# A nanobody against the helical face of PatD

The starting design was a 115-residue nanobody that sat against a largely helical surface of PatD, the cyanobacterial heterocyst frequency control protein. Every structure and every effect on binding described here came from computation, not from measurement.

Target sequence: MILSEDRRQCYQELQRALEQLQRTAAQDNLDRAALAIEYTKVQQFFGNQIMKAESDELDASETPPEQSYLTEIHKQLRLLGTDVTFLQASRQPATAEARQTATIARLNTLIGYCGALLQKNSGSSGPAQIQN

Starting nanobody: EVQLVESGGGLVQTGDSLRLSCAASGSIFSRGVFAWFRQAPGKQRELVARVINEDLPSYADFAKVRFTISRDTAKQTVYLQMSSLRPEDTAVYYCAVFGADGDYWGQGTQVTVSS

This is the structural model for those sequences.
């Protein structure tokens, strides 16, 4: 899978933003306002800079392997929005703690998808880590 | 299919230690966020501890000093080491794993701490 340099930089920025969002989501005293602001920035960046679904710019740099990661990232970002909305409204500590943990786990997956895209683009036989 | 099996609960005395185990099946172990929750009679379920990524633990305030969460990747097992147990620790303890496609819960293991 080969990404253009522009696409590579976009996924790097997305990954950094997701990592920041995860740090916010993992706080013992969750700052719900910061969580919502940071999520909104991630969603806007993704839509404007990565998806380009409403743009006339048809970029052939999107390959079939990138497209399947992009589909999963899009799905998980929508579900992440549902998590953020739930956490904004939650009043029950028990359910909020479980949803917060689920949010952290979804962010792990999203960060991993970005990492997989960036690792494959960086290299021929770079250090591949195999987990059985 | 993900299955979680807790073990190690039981009746102990105040001051005792107890190690809970949670065996996980399936591929979720390496990517999931593992957590222990507990529910005492008449109370809401509450977080005890979770492993956020790889080996980074996070604890509820009541657990920070006396409890330790850990993972053994080779055995696909998550542990909760509890020390200096008190009667207020009496609860059903649940292992859970959270992933992008949902959460999975064990059936729970009873811990009872007598004075």
């Amino acid at each position: 899978m080969i990404l253009s340099e522009d696409r590579r930089q976009c996924y790097q920025e997305l990954q950094r933003a997701l990592e920041q969002l995860q740090r916010t989501a993992a706080q013992d005293n969750l700052d719900r306002a910061a969580l919502a602001i940071e999520y909104t920035k991630v969603q806007q960046f993704f839509g404007n800079q990565i998806m380009k679904a409403e743009s006339d710019e048809l970029d052939a740099s999107e390959t079939p392997p990138e497209q399947s990661y992009l589909t999963e990232i899009h799905k998980q970002l929508r579900l992440l929005g549902t998590d953020v909305t739930f956490l904004q409204a939650s009043r029950q500590p028990a359910t909020a703690e479980a949803r917060q943990t689920a949010t952290i786990a979804r962010l792990n997956t999203l960060i991993g998808y970005c990492g997989a895209l960036l690792q494959k683009n960086s290299g021929s036989s770079g250090p591949a880590q195999i987990q059985n | 299919e993900v299955q979680l099996v807790e073990s190690g609960g039981g009746l102990v005395q105040t001051g005792d230690s107890l190690r809970l185990s949670c065996a996980a099946s399936g591929s979720i172990f390496s990517r999931g966020v593992f957590a222990w929750f507990r529910q005492a009679p008449g109370k809401q379920r509450e977080l005890v501890a979770r492993v956020i990524n790889e080996d980074l633990p996070s604890y509820a305030d009541f657990a920070k000093v006396r409890f330790t969460i850990s993972r053994d990747t080779a055995k696909q097992t998550v542990y909760l080491q509890m020390s200096s147990l008190r009667p207020e620790d009496t609860a059903v303890y649940y292992c859970a794993v959270f992933g992008a496609d949902g959460d999975y819960w064990g059936q729970g293991t009873q811990v009872t701490v007598s004075s």

Residues are numbered sequentially along each chain, not by an antibody scheme. The binder's V33, R50 and F98, one from each CDR, converged on target T101. On one side, binder I52 met target I104 and N108, and binder A100 rested on target T109. On the other, framework residues F37, L47 and Q44 met target A98, E97 and Q92, respectively. Binder K64 formed a salt bridge with target D28.

## CDR3 and CDR1 along the helix

With G99->T in CDR3, the binder was predicted to grip the target worse, so the starting design stayed. Glycine and threonine both only grazed target A105. Binder A100 gained packing against target R106 while Q44 lost its hydrogen bond to target Q92, suggesting an indirect cost.

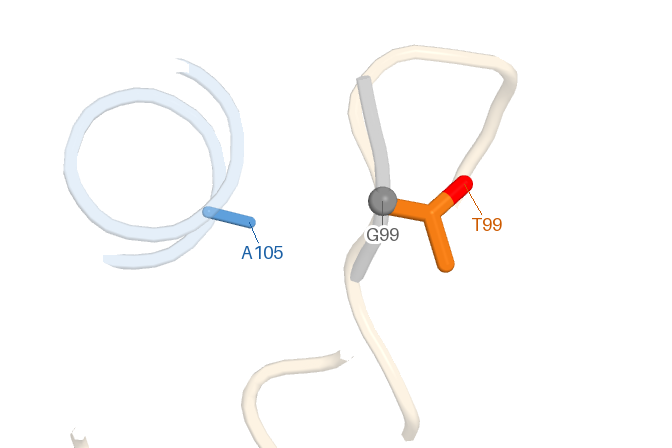
G99->T beside target A105, with the old side chain in gray, the new one in orange and target residues in blue. The close-ups each come from a single predicted structure, whose polar contacts are dashed; the text follows the consensus of the predictions, so the two can differ.

The next step paired R31->N with G99->T, and the modelled binder bound more readily. Arginine had only brushed target N108, whereas N31 made a backbone hydrogen bond to it and packed against target N108 and T109. Since G99->T alone had hurt, the gain probably came from the shorter, neutral asparagine settling against the helix. Both mutations were carried forward.

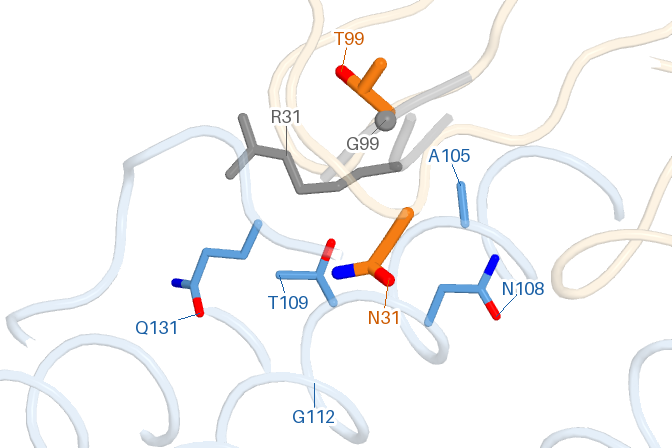
R31->N and G99->T with target A105, N108, T109, G112 and Q131.

The computed verdict on F29->L with N31->S was essentially unchanged binding, and neither was kept. L29 reached target N132, where phenylalanine had lacked a steady partner. S31 preserved the contacts with target N108 and hydrogen-bonded to T109 instead of packing on it, so another small polar residue seemed acceptable here.

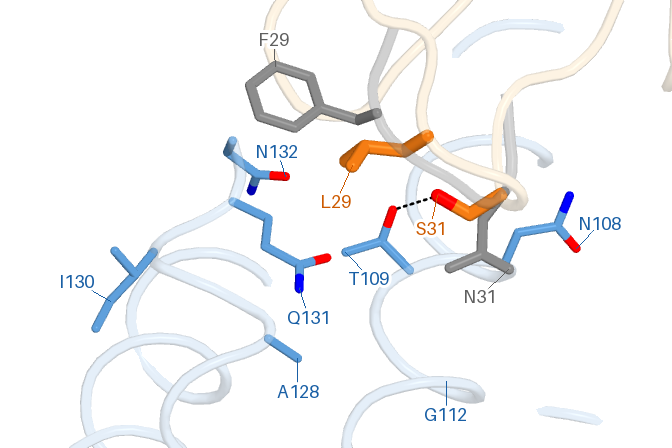
N31->S and F29->L with target residues including N108, T109 and N132.

Given S30->Q, binding was expected to be much the same, and serine stayed. The longer side chain merely exchanged glancing contacts with target Q131 and N132 for one with I130.

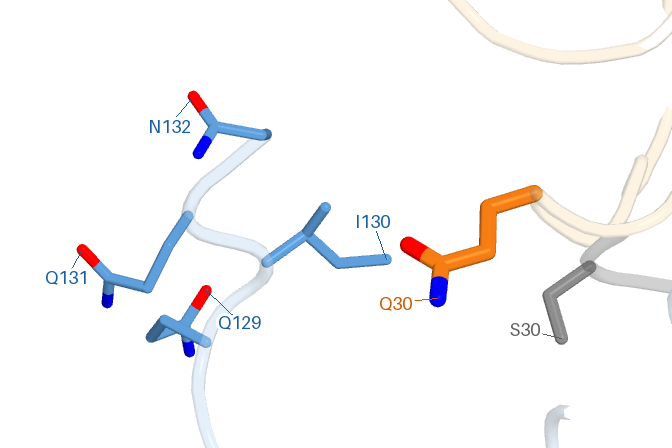
S30->Q near target Q129, I130, Q131 and N132.

## Around target T101

Combining N31->S with F98->Q gave a far looser predicted binder than the best design so far. The variant could not be placed reliably, leaving no new contacts to read. F98 had covered target A98, T101 and A102, small residues that let a flat ring approach closely. With S31 tolerated earlier, trading that ring for a polar amide was the likelier cause.

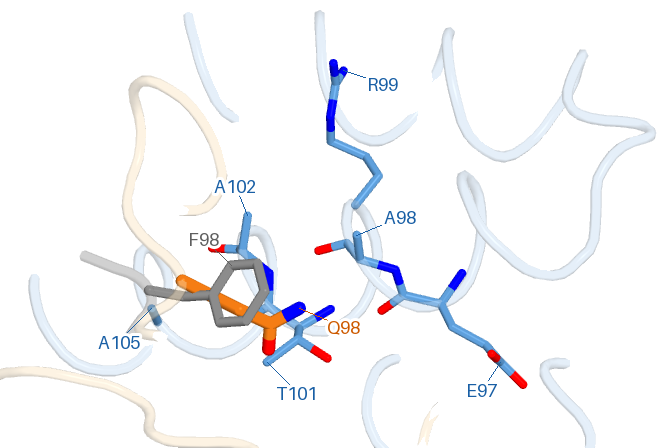
F98->Q laid onto the earlier design's pose, with target residues including A98, T101 and A102.

With R50->N, the binder was predicted to grip far worse and had no convincing position on the target. Arginine had hydrogen-bonded to target T101 and lain against T101 and I104. Asparagine was presumably too short to do both jobs.

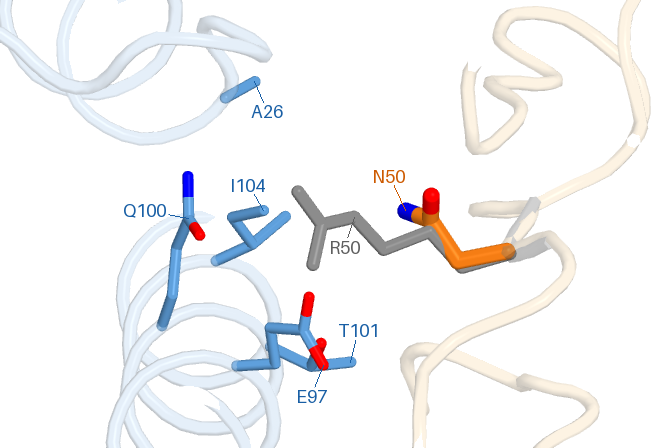
R50->N laid onto the earlier design's pose, with target A26, E97, Q100, T101 and I104.

After F98->V, the modelled nanobody bound far less readily, again without a dependable placement. Hydrophobicity alone seemed insufficient, as a small, branched valine probably could not span target A98, T101 and A102 the way the ring had.

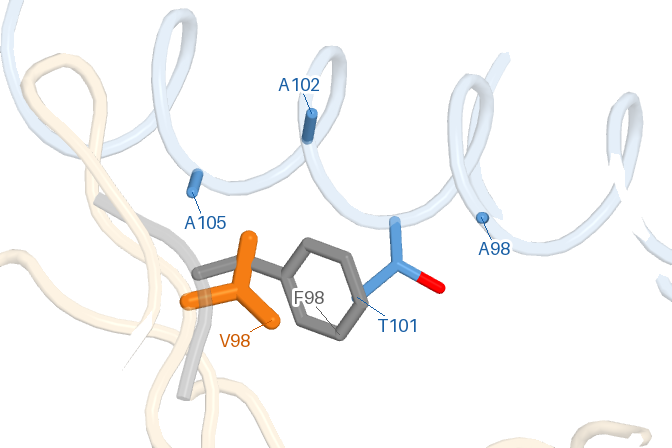
F98->V with target A98, T101, A102 and A105.

## Along CDR2

The computed verdict on P57->S was improved binding, and the mutation joined the best design so far. Neither residue made steady contact with the target. However, binder R50 gained a hydrogen bond to the backbone of target E97 and packing against Q100, and binder I52 recovered its backbone hydrogen bond to target N108. Binder F37 lost its packing on target E97 and A98. Removing proline's backbone constraint may have let CDR2 seat itself better.

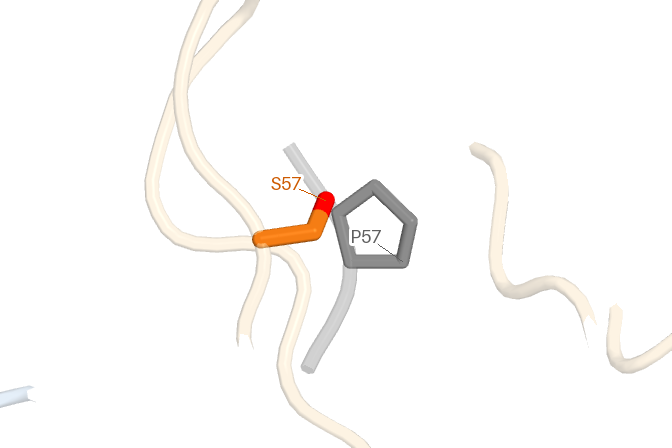
P57->S, with no target residue close enough to be drawn.

Given L56->M and Y59->I, expected binding was about the same, and neither was adopted. Position 56 shifted from skimming target Q22 to skimming R23 and A26, while position 59 remained at the fringe of target D28.

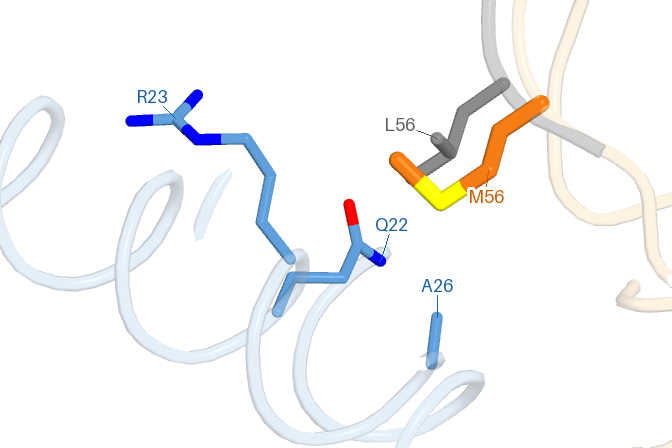
L56->M near target Q22, R23 and A26.

N53->T produced a binder predicted to be about as tight as the best design so far, and it was not retained. Asparagine had lightly touched target Q22 and N108, and threonine only the latter. Binder Q44 regained its hydrogen bond to target Q92 without evident benefit.

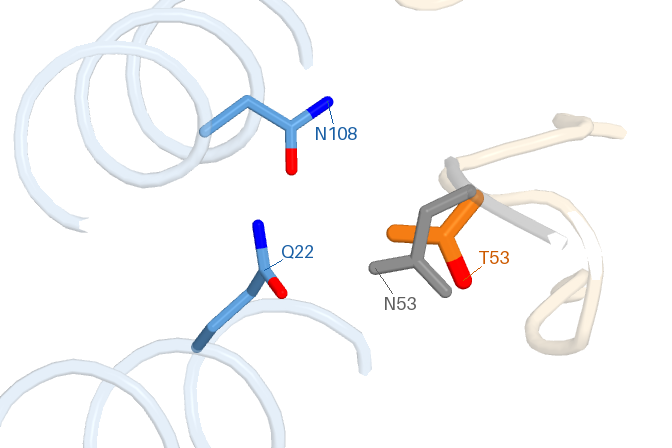
N53->T near target Q22 and N108.

With I52->Q and L56->S, the predicted grip was far worse, and no trustworthy complex emerged. I52 had packed against target I104 and made a backbone hydrogen bond to N108, while L56 had hardly reached target Q22. Losing the hydrophobic pairing of isoleucines was a plausible cause, though the step did not separate the mutations.

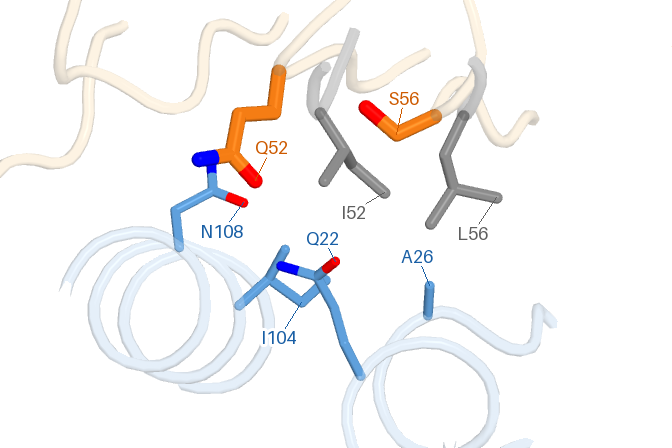
I52->Q and L56->S laid onto the earlier design's pose, with target Q22, A26, I104 and N108.

## Across the three loops

Carrying Y59->Q and F98->Y, the modelled binder bound less readily. Q59 turned a faint contact with target D28 into a backbone hydrogen bond, and binder I52 reached target Q22. Y98 still covered target T101 and A102 but lost A98. Binder N31 also lost its packing on target N108 and T109, as did binder V33 on target T101. The added hydroxyl may have shifted the fit, although either mutation could have contributed.

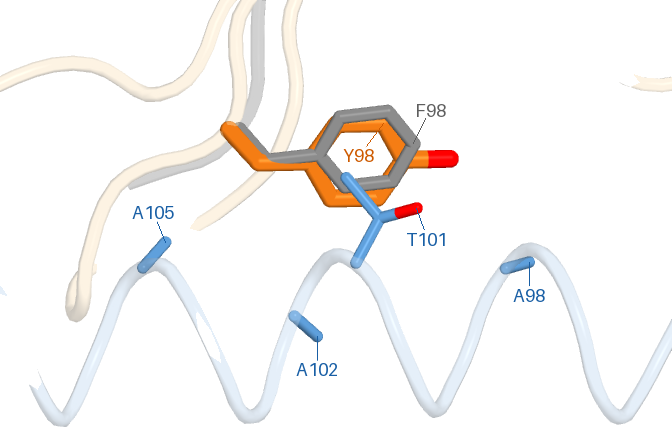
F98->Y with target A98, T101, A102 and A105.

The computed verdict on G32->K with I52->Q was greatly reduced binding. Lysine, like glycine, scarcely met target N108. Q52 still lay against target I104, but both it and binder N31 lost their backbone hydrogen bonds to target N108. Binder R50 let go of target E97 and Q100, while F37 returned to target E97 and A98. The loops had apparently reseated, through one mutation or both.

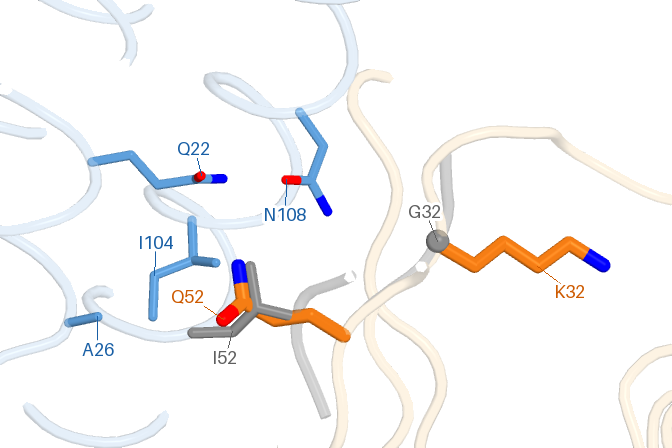
I52->Q and G32->K with target Q22, A26, I104 and N108.

Given N53->Y and A100->D, binding was expected to be sharply diminished, and the binder's placement was uncertain. N53 had been peripheral, but A100 had made a backbone hydrogen bond to target R106 and packed against T109. A carboxylate might have been costly to bury there, even near an arginine, or the bulky tyrosine might have crowded CDR2.

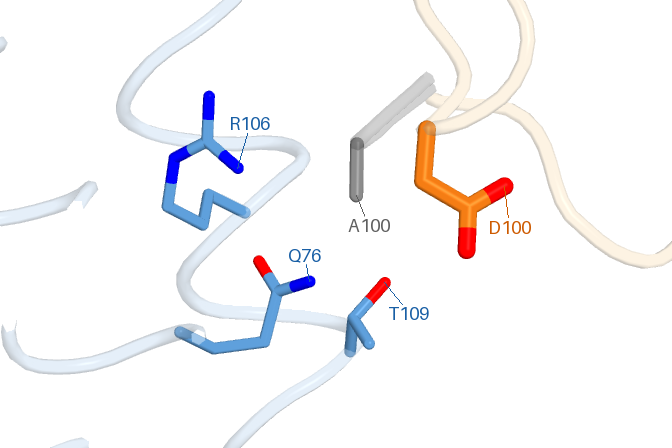
A100->D laid onto the earlier design's pose, with target Q76, R106 and T109.

N31->L with A100->H made a far looser predicted binder than the best design so far. Leucine gave up asparagine's backbone hydrogen bond and packing, leaving only a brush with target N108. Histidine packed against target Q76 and T109 and hydrogen-bonded to T109, but lost the backbone bond to target R106. The new side-chain contacts apparently could not replace the close fit of the smaller residues.

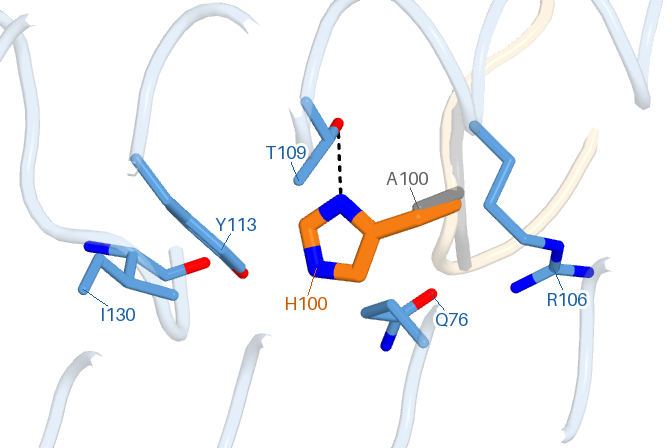
A100->H with target Q76, R106, T109, Y113 and I130.

With N31->Q and R50->K, the binder was predicted to grip far worse, conservative as both mutations looked. Q31, one methylene longer than asparagine, lost steady contact with target N108 and T109. K50 still lay against target T101 and I104 but lacked arginine's hydrogen bonds to target E97 and T101 and its packing on Q100. Binder F37 regained target A98, binder S58 hydrogen-bonded to target D28, and binder D61 no longer sat near that like charge, yet these changes did not compensate.

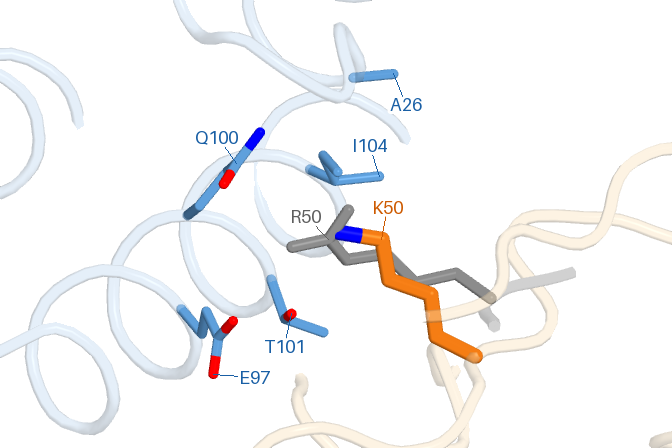
R50->K with target A26, E97, Q100, T101 and I104.

## The whole interface

The best design overall carried R31->N, P57->S and G99->T. It was predicted to bind far better than the start, with a confidently modelled interface.

Final nanobody: EVQLVESGGGLVQTGDSLRLSCAASGSIFSNGVFAWFRQAPGKQRELVARVINEDLSSYADFAKVRFTISRDTAKQTVYLQMSSLRPEDTAVYYCAVFTADGDYWGQGTQVTVSS

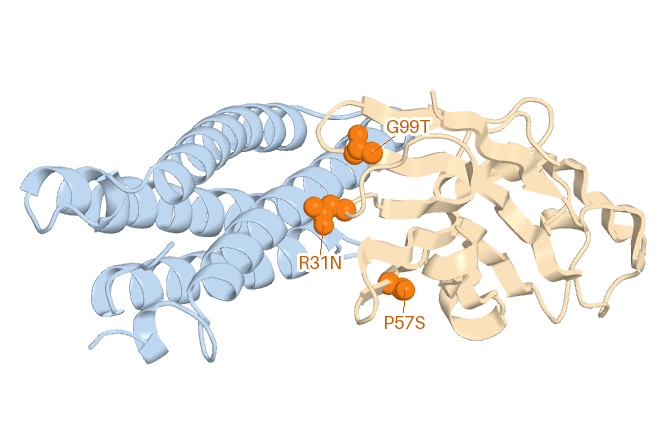
The final complex, with the target in pale blue, the binder in pale orange and the side chains from R31->N, P57->S and G99->T as orange spheres.

The predictions favored a binder fitted closely along the target helix from E97 to T109. At the centre, they preferred phenylalanine at binder position 98 over the target's small side chains, and arginine at 50 for reach and hydrogen bonding. Aliphatic V33 and I52 covered target I104, with framework L47 and K64 adding contacts, though of these four only I52 was varied.

Near target N108 and T109, the predictions favored a small polar residue at binder position 31, asparagine or serine, and a compact alanine at 100. Serine beat proline at 57 without touching the target, whereas the substitutions at lightly touching positions brought no predicted gain. The changes to avoid were replacing binder F98 or R50 and, on evidence from paired mutations only, enlarging 31 or 100 or making 52 polar.